Engineer: A tryptophan on a helix, with two arginines and a loop methionine nearby, marks this site on thioredoxin from Coprothermobacter.

The target sequence is: MVEVTAQNFEQEVKSETDKLVLVDFWSEKCEKCMALMPEVEELEKKYADKVKFAKVDAAKDRRFCWSLKVMSLPTFQLYKNGEKVDEITQDVTVDKIEEMINKYL

The starting minibinder is: SNNYSRRELRSIVEFLLEVLKIRTGGKYAREIERMLRKVKTMNYRELERVLERLEEIFLKNKKFEN

Structure prediction before any mutation:
Amino acid sequence: MVEVTAQNFEQEVKSETDKLVLVDFWSEKCEKCMALMPEVEELEKKYADKVKFAKVDAAKDRRFCWSLKVMSLPTFQLYKNGEKVDEITQDVTVDKIEEMINKYL
Amino acid sequence: SNNYSRRELRSIVEFLLEVLKIRTGGKYAREIERMLRKVKTMNYRELERVLERLEEIFLKNKKFEN
């Protein structure tokens, strides 16, 4: 999974036009984030051809997360052609993440 | 690097004020709406001061009082 910050967000997310970009907002203190991680890693393998998986460590830069309108963890944002097209932040499961991905393929 | 433009700071402050309105159950909606209007004309320094106060509320467990 590509690590994304305010410094490389344009390059890694906004400029990616060949694949969807799934942005995983997490922190090590987020128990739900950590519990999801193995499942999200398997999801990455399944969709590697069509979806670029990126992660943002919210503990490192909260202002960046807020600039993307992320207030709670876990949050997953989906980008298509440089624009956010969907987001999930409540009752997140890997199945719901996969449903979201398939909606925009 | 970590320097945000005035437009970006305004966007962050507006977002946090909207979240604060929700988390306080609308108790301070009128005051928060007044601040949202003032934020539209704030300069960089004013926005940064507001953002710093909002950071104290959300990151350091400071409660919004009055």

Analyst: Every structure and binding verdict here is computed, not measured. At the start, the binder's helices 1 and 3 meet the target's Trp66, with the target's Arg62 and Arg63 on one side and Met71 on the other.

Engineer: The first trial pairs two binder loop replacements, p.Asn2His and p.Glu65Ile. Asn2 hydrogen-bonds to target Gln7, while Glu65 has no lasting partner. Would they disrupt binding?

Analyst: No, they enhance predicted binding, and the pair becomes the running best. His2 rests against target Ala6, and Ile65 has no lasting partner either. The credit can't be divided between them.

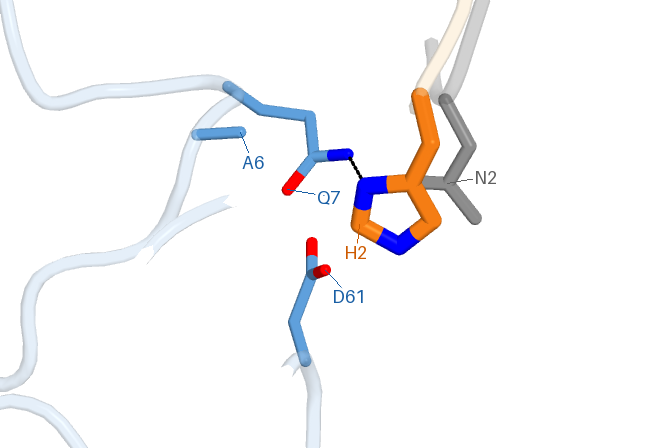
Close-up of p.Asn2His, with the old side chain gray, the new one orange, and target Ala6, Gln7 and Asp61 blue. Dashes in these pictures mark polar contacts in a single prediction; the text goes by what most predictions agree on, which may be fewer bonds.

Engineer: Binder Val19, in helix 1, leans on target Met71. Before I order p.Val19Ser, does it hurt binding?

Analyst: No, it's predicted to help, and it carries forward. Ser19 only grazes that methionine, and binder Leu59 loses touch with target Trp66, so the contacts don't explain the gain.

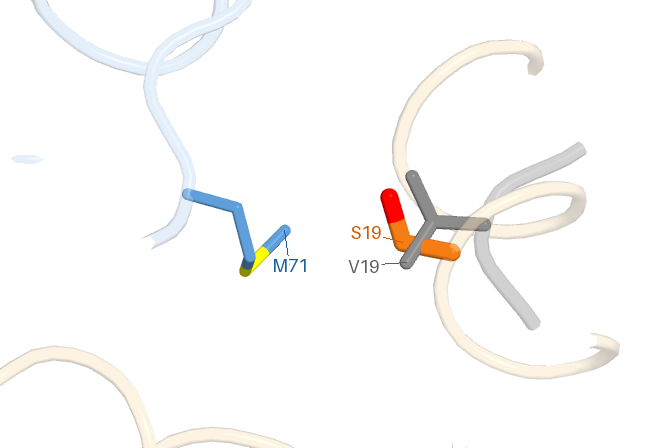
Close-up of p.Val19Ser with target Met71.

Engineer: Lys63, in the binder's tail loop, makes no regular contact. How does binding shift, if at all, with p.Lys63Phe?

Analyst: It shifts upward in the prediction, giving a new running best. Phe63 just brushes target Met71, but binder Phe64 now reaches target Trp66, and binder Ile65 meets target Ala58 and Ala59. The ring may help seat its neighbors.

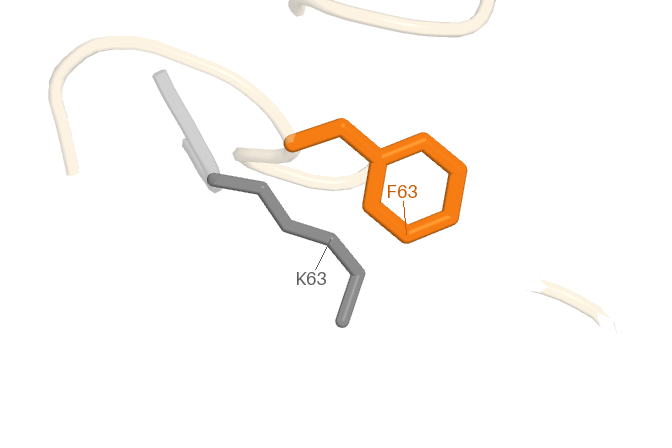
Close-up of p.Lys63Phe, with no target residue near enough to draw.

Engineer: Binder Glu55, in helix 3, lies against target Arg63 and Trp66 and forms a salt bridge with that arginine. Would p.Glu55Gln disrupt binding?

Analyst: Yes, predicted binding is severely disrupted, so Glu55 stays. Glutamine keeps the tryptophan contact and hydrogen-bonds to the arginine. It has nearly the same shape, which points to the missing negative charge.

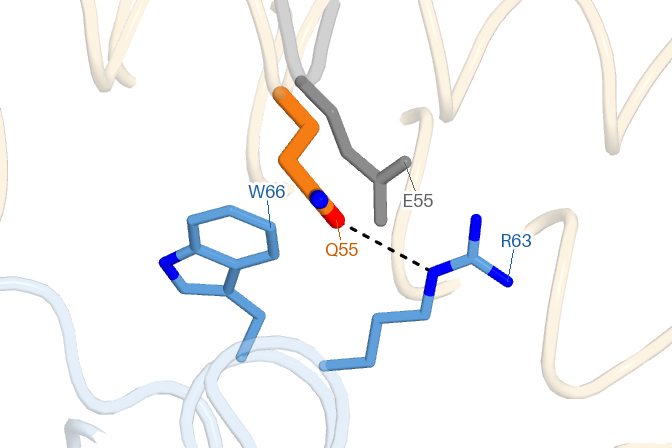
Close-up of p.Glu55Gln with target Arg63 and Trp66.

Engineer: Binder Phe58, on the same helix, touches target Met71. Before p.Phe58Ile goes on the order sheet, does it hurt?

Analyst: No, it actually helps predicted binding and joins the running best. Ile58 touches both Met71 and Trp66 on the target. Binder Leu51 also meets that tryptophan, while binder Phe64 and Ile65 add target Ser72 and Ser27, respectively. A smaller, branched hydrophobe probably lets the surfaces fit more closely.

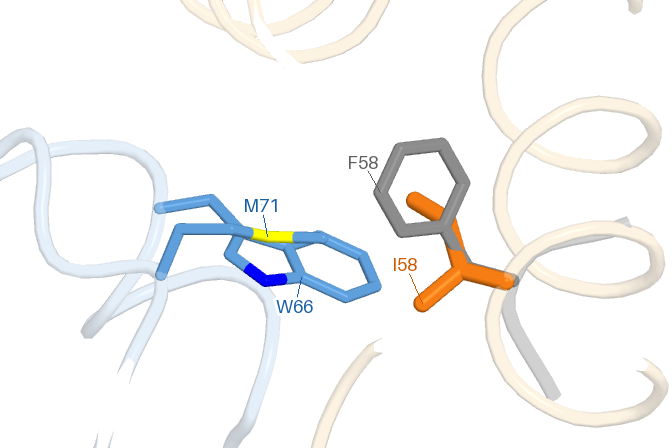
Close-up of p.Phe58Ile with target Trp66 and Met71.

Engineer: Phe64, in the binder's tail, now nestles among target Ala58, Arg62, Cys65, Trp66, Met71, Ser72 and Leu73. Can you tell me how binding shifts with p.Phe64His?

Analyst: It shifts far downward in the prediction, and Phe64 stays. His64 only skims target Arg62 and Met71. A polar ring is probably a poor match for this largely nonpolar pocket.

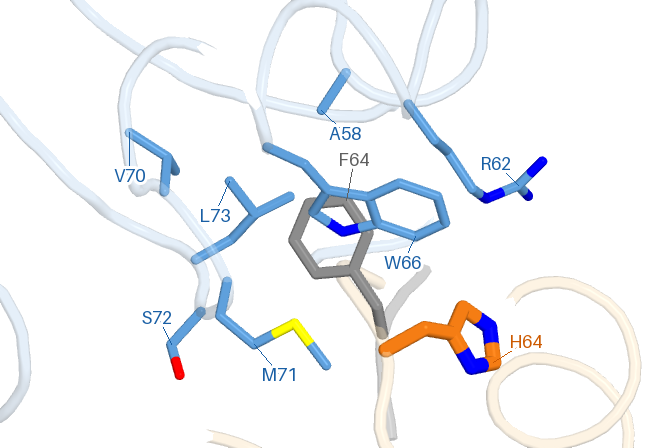
Close-up of p.Phe64His with target Ala58, Arg62, Trp66, Val70, Met71, Ser72 and Leu73.

Engineer: Its neighbor, binder Phe63, makes only glancing contact with target Met71. Would p.Phe63His disrupt binding?

Analyst: Yes, predicted binding drops sharply, so Phe63 remains. His63 finds no regular partner, binder Phe64 loses target Ala58 and Arg62, and binder Arg23 loses its hydrogen bond to the backbone of target Met71. Since phenylalanine beats both lysine and histidine, a nonpolar ring here may position the tail.

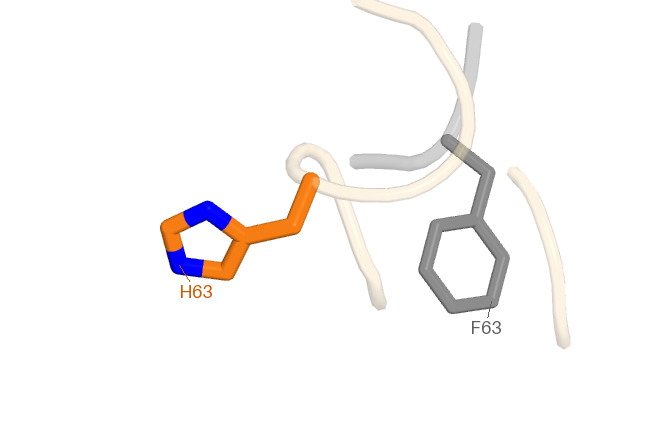
Close-up of p.Phe63His, with the old binder laid onto the new pose and no target residue near enough to draw.

Engineer: Next, p.Phe64Tyr adds a hydroxyl to the binder's ring in the pocket beside target Trp66. Before I order it, does it hurt binding?

Analyst: Yes, predicted binding suffers badly, and it's set aside. Tyr64 merely grazes target Met71, and binder Ile65 loses target Ser27 and Leu73. The pocket seems to lack either room or a partner for the hydroxyl.

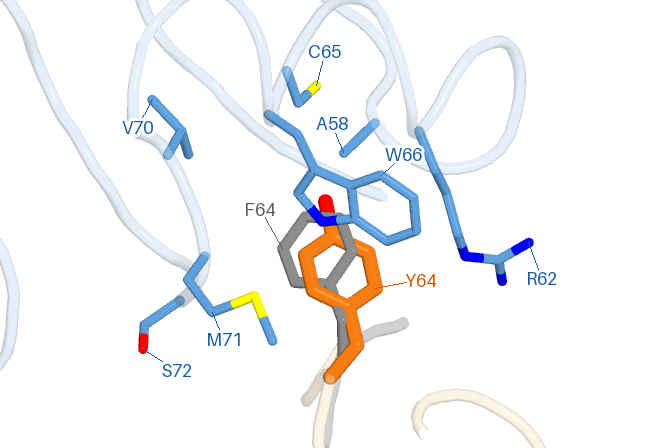
Close-up of p.Phe64Tyr with target Ala58, Arg62, Cys65, Trp66, Val70, Met71 and Ser72.

Engineer: Binder Phe15, in helix 1, covers target Trp66, Lys69, Val70 and Met71. Binder Glu55 now bridges target Arg62 and Arg63 while touching Trp66. How does binding shift with p.Phe15Gly plus p.Glu55Phe?

Analyst: Steeply downward in the prediction, and neither is kept. The variant can't be placed reliably, so its contacts are unknown. Losing a broad hydrophobic surface, losing the charge, or weakening a helix with glycine could each contribute.

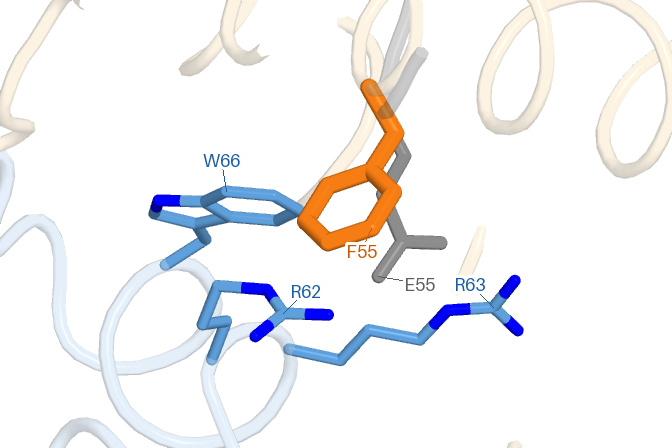
Close-up of p.Glu55Phe with target Arg62, Arg63 and Trp66, the variant laid onto the earlier design's pose.

Engineer: Ile65, in the binder's tail, touches target Ser27, Ala58, Ala59 and Leu73. Would p.Ile65Pro disrupt binding?

Analyst: No, predicted binding looks undisturbed, though without a gain Ile65 stays. Pro65 keeps only target Leu73, and binder Phe64 loses target Ser72 and Leu73. These contacts at the pocket's rim appear dispensable.

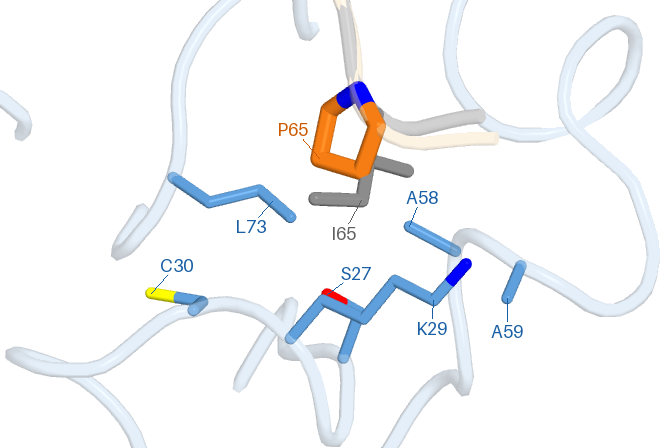
Close-up of p.Ile65Pro with target Ser27, Lys29, Cys30, Ala58, Ala59 and Leu73.

Engineer: Binder Glu52, in helix 3, hardly reaches target Arg63. Before I order p.Glu52Asp, does it hurt?

Analyst: No, it's predicted to be essentially neutral, and the running best stands. Asp52 forms a salt bridge with that arginine, while binder Tyr4 loses a hydrogen bond to the target's backbone. The changes may cancel, or another bridge may add little.

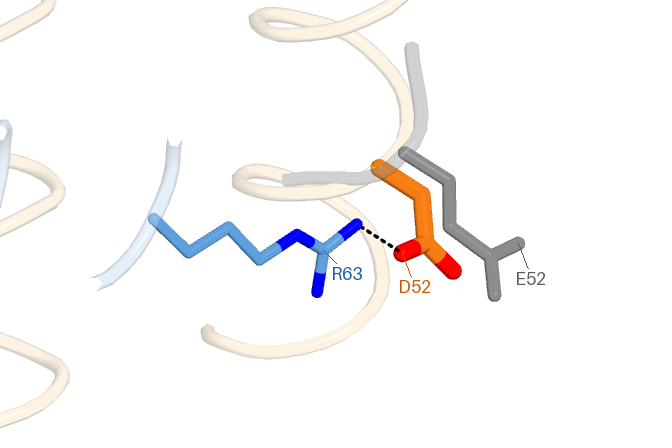
Close-up of p.Glu52Asp with target Arg63.

Engineer: Further along that helix, binder Leu59 rests against target Arg62. How does binding shift, if at all, with p.Leu59Asp?

Analyst: It doesn't shift appreciably in the prediction, so Leu59 stays. Asp59 trades the nonpolar contact for a salt bridge with the same arginine. Either seems acceptable, perhaps because arginine offers both a hydrocarbon stem and a charged tip.

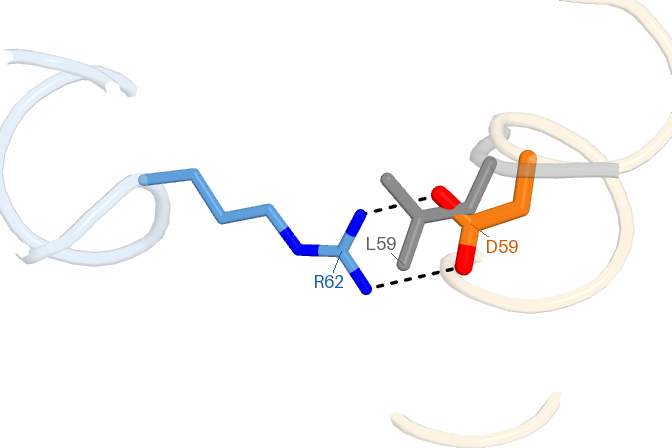
Close-up of p.Leu59Asp with target Arg62.

Engineer: Binder Leu51, also in helix 3, sits against target Arg63 and Trp66. Would p.Leu51Asp disrupt binding?

Analyst: Yes, predicted binding is heavily disrupted, and Leu51 remains. Asp51 gains a salt bridge with the arginine but leaves the tryptophan, and the binder's tail sheds contacts too. An ion pair apparently can't replace hydrophobic cover on that ring.

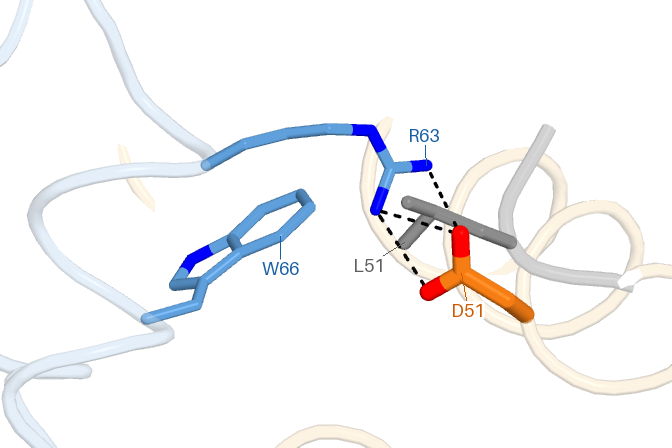
Close-up of p.Leu51Asp with target Arg63 and Trp66.

Engineer: Back to binder Glu52 and its faint contact with target Arg63. Before p.Glu52Gln goes on the order sheet, does it hurt?

Analyst: No, the prediction is essentially neutral, and Glu52 stays. Gln52 touches the arginine just as faintly. With glutamate, aspartate and glutamine all comparable, charge seems unimportant at this peripheral position.

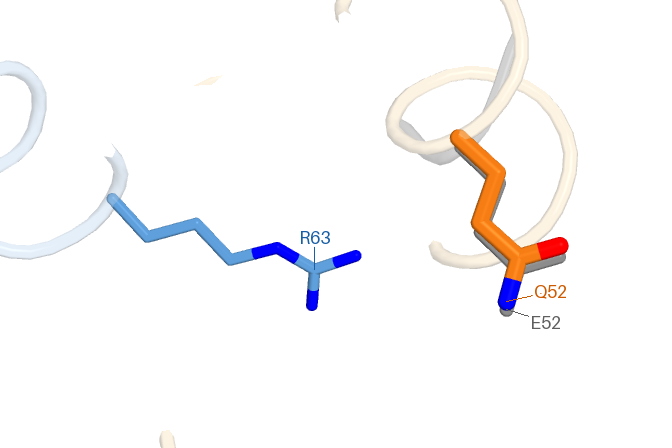
Close-up of p.Glu52Gln with target Arg63.

Engineer: Binder Arg23, in helix 1, hydrogen-bonds to the backbone of target Met71. Could you tell me how binding shifts with p.Arg23Val?

Analyst: It shifts far downward in the prediction, so Arg23 stays. Val23 doesn't hold on to the target, and binder Tyr4, Ile58 and Phe64 lose contacts as well. Valine is short and has no side-chain donor, so the binder probably loses a tether to the target's loop.

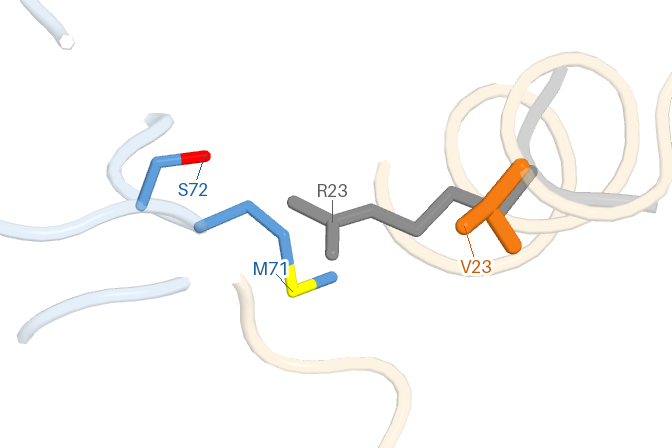
Close-up of p.Arg23Val with target Met71 and Ser72.

Engineer: Binder Leu59 touches target Arg62, and binder Phe64 fills the pocket beside target Trp66. Would p.Leu59Gln with p.Phe64Val disrupt binding?

Analyst: Yes, predicted binding is weaker, and both are dropped. Gln59 only brushes the arginine, while Val64 reaches just target Met71 and Ser72. Since binder position 59 tolerates aspartate, an underfilled pocket is the likelier cause, though this trial doesn't isolate it.

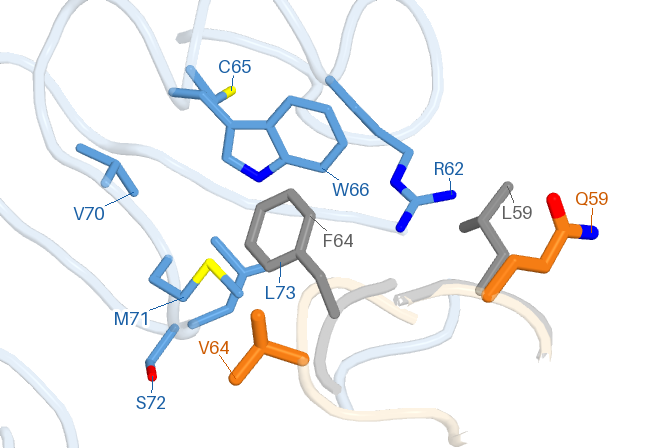
Close-up of p.Phe64Val and p.Leu59Gln with target Arg62, Cys65, Trp66, Val70, Met71, Ser72 and Leu73.

Engineer: Binder Arg23 bonds to the backbone of target Met71, and binder Glu55 engages target Arg62, Arg63 and Trp66. Before I order p.Arg23Lys with p.Glu55Gly, do they hurt?

Analyst: Yes, predicted binding suffers, so neither carries forward. Lys23 lies against the methionine without that hydrogen bond, and Gly55 skims the tryptophan with no salt bridges. Either loss could matter. The contacts don't explain why the drop is smaller than with p.Glu55Gln alone.

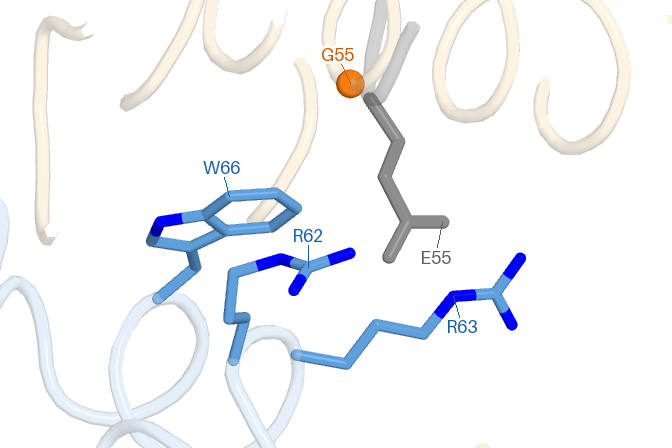
Close-up of p.Glu55Gly with target Arg62, Arg63 and Trp66.

Engineer: How does binding shift when p.Glu55Gln and p.Phe64His come together, changing the binder's partner for the target arginines and its pocket-filling ring?

Analyst: Far downward in the prediction, as with each alone, and the running best stands. Gln55 keeps target Trp66 and a hydrogen bond to target Arg63, while His64 only grazes target Arg62 and Met71. Neither appears to compensate for the other.

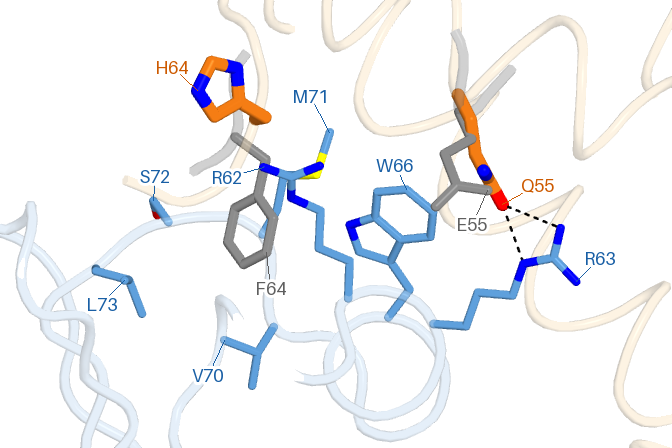
Close-up of p.Phe64His and p.Glu55Gln with target Arg62, Arg63, Trp66, Val70, Met71, Ser72 and Leu73.

Engineer: Which design is best overall?

Analyst: The one carrying p.Asn2His, p.Val19Ser, p.Phe58Ile, p.Lys63Phe and p.Glu65Ile. Its predicted binding is far better than the starting design's, and its interface is modelled with confidence.

Its sequence is: SHNYSRRELRSIVEFLLESLKIRTGGKYAREIERMLRKVKTMNYRELERVLERLEEIILKNKFFIN

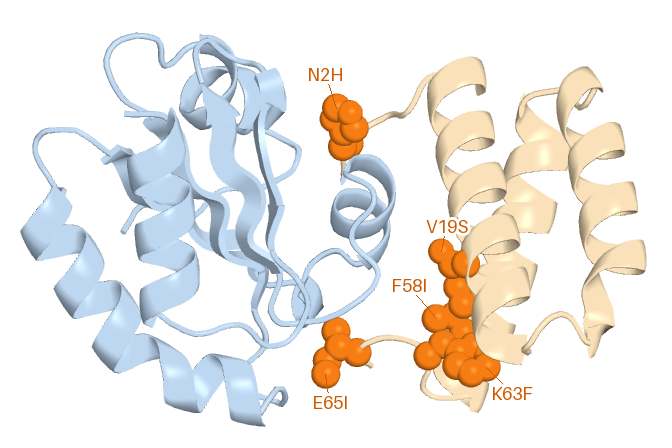
The whole final complex, with the target pale blue, the binder pale orange, and side chains that differ from the start as orange spheres.

Engineer: So what does this target want from a binder?

Analyst: The predictions favor hydrophobic cover around target Trp66, supplied by binder Ile12, Phe15, Leu16, Leu51 and Ile58, though only positions 51 and 58 are probed individually. They favor phenylalanine at binder position 64 to fill the adjoining pocket, and another at 63, apparently to seat the tail. They also favor binder Glu55 facing the target's Arg62 and Arg63, and binder Arg23 reaching the backbone of target Met71.

Binder positions 52, 59 and 65 tolerate some change, and extra salt bridges from 52 or 59 bring no predicted gain. The predictions argue against polar rings at binder positions 63 and 64, an acid in place of Leu51, a short hydrophobe in place of Arg23, and removing the charge of Glu55.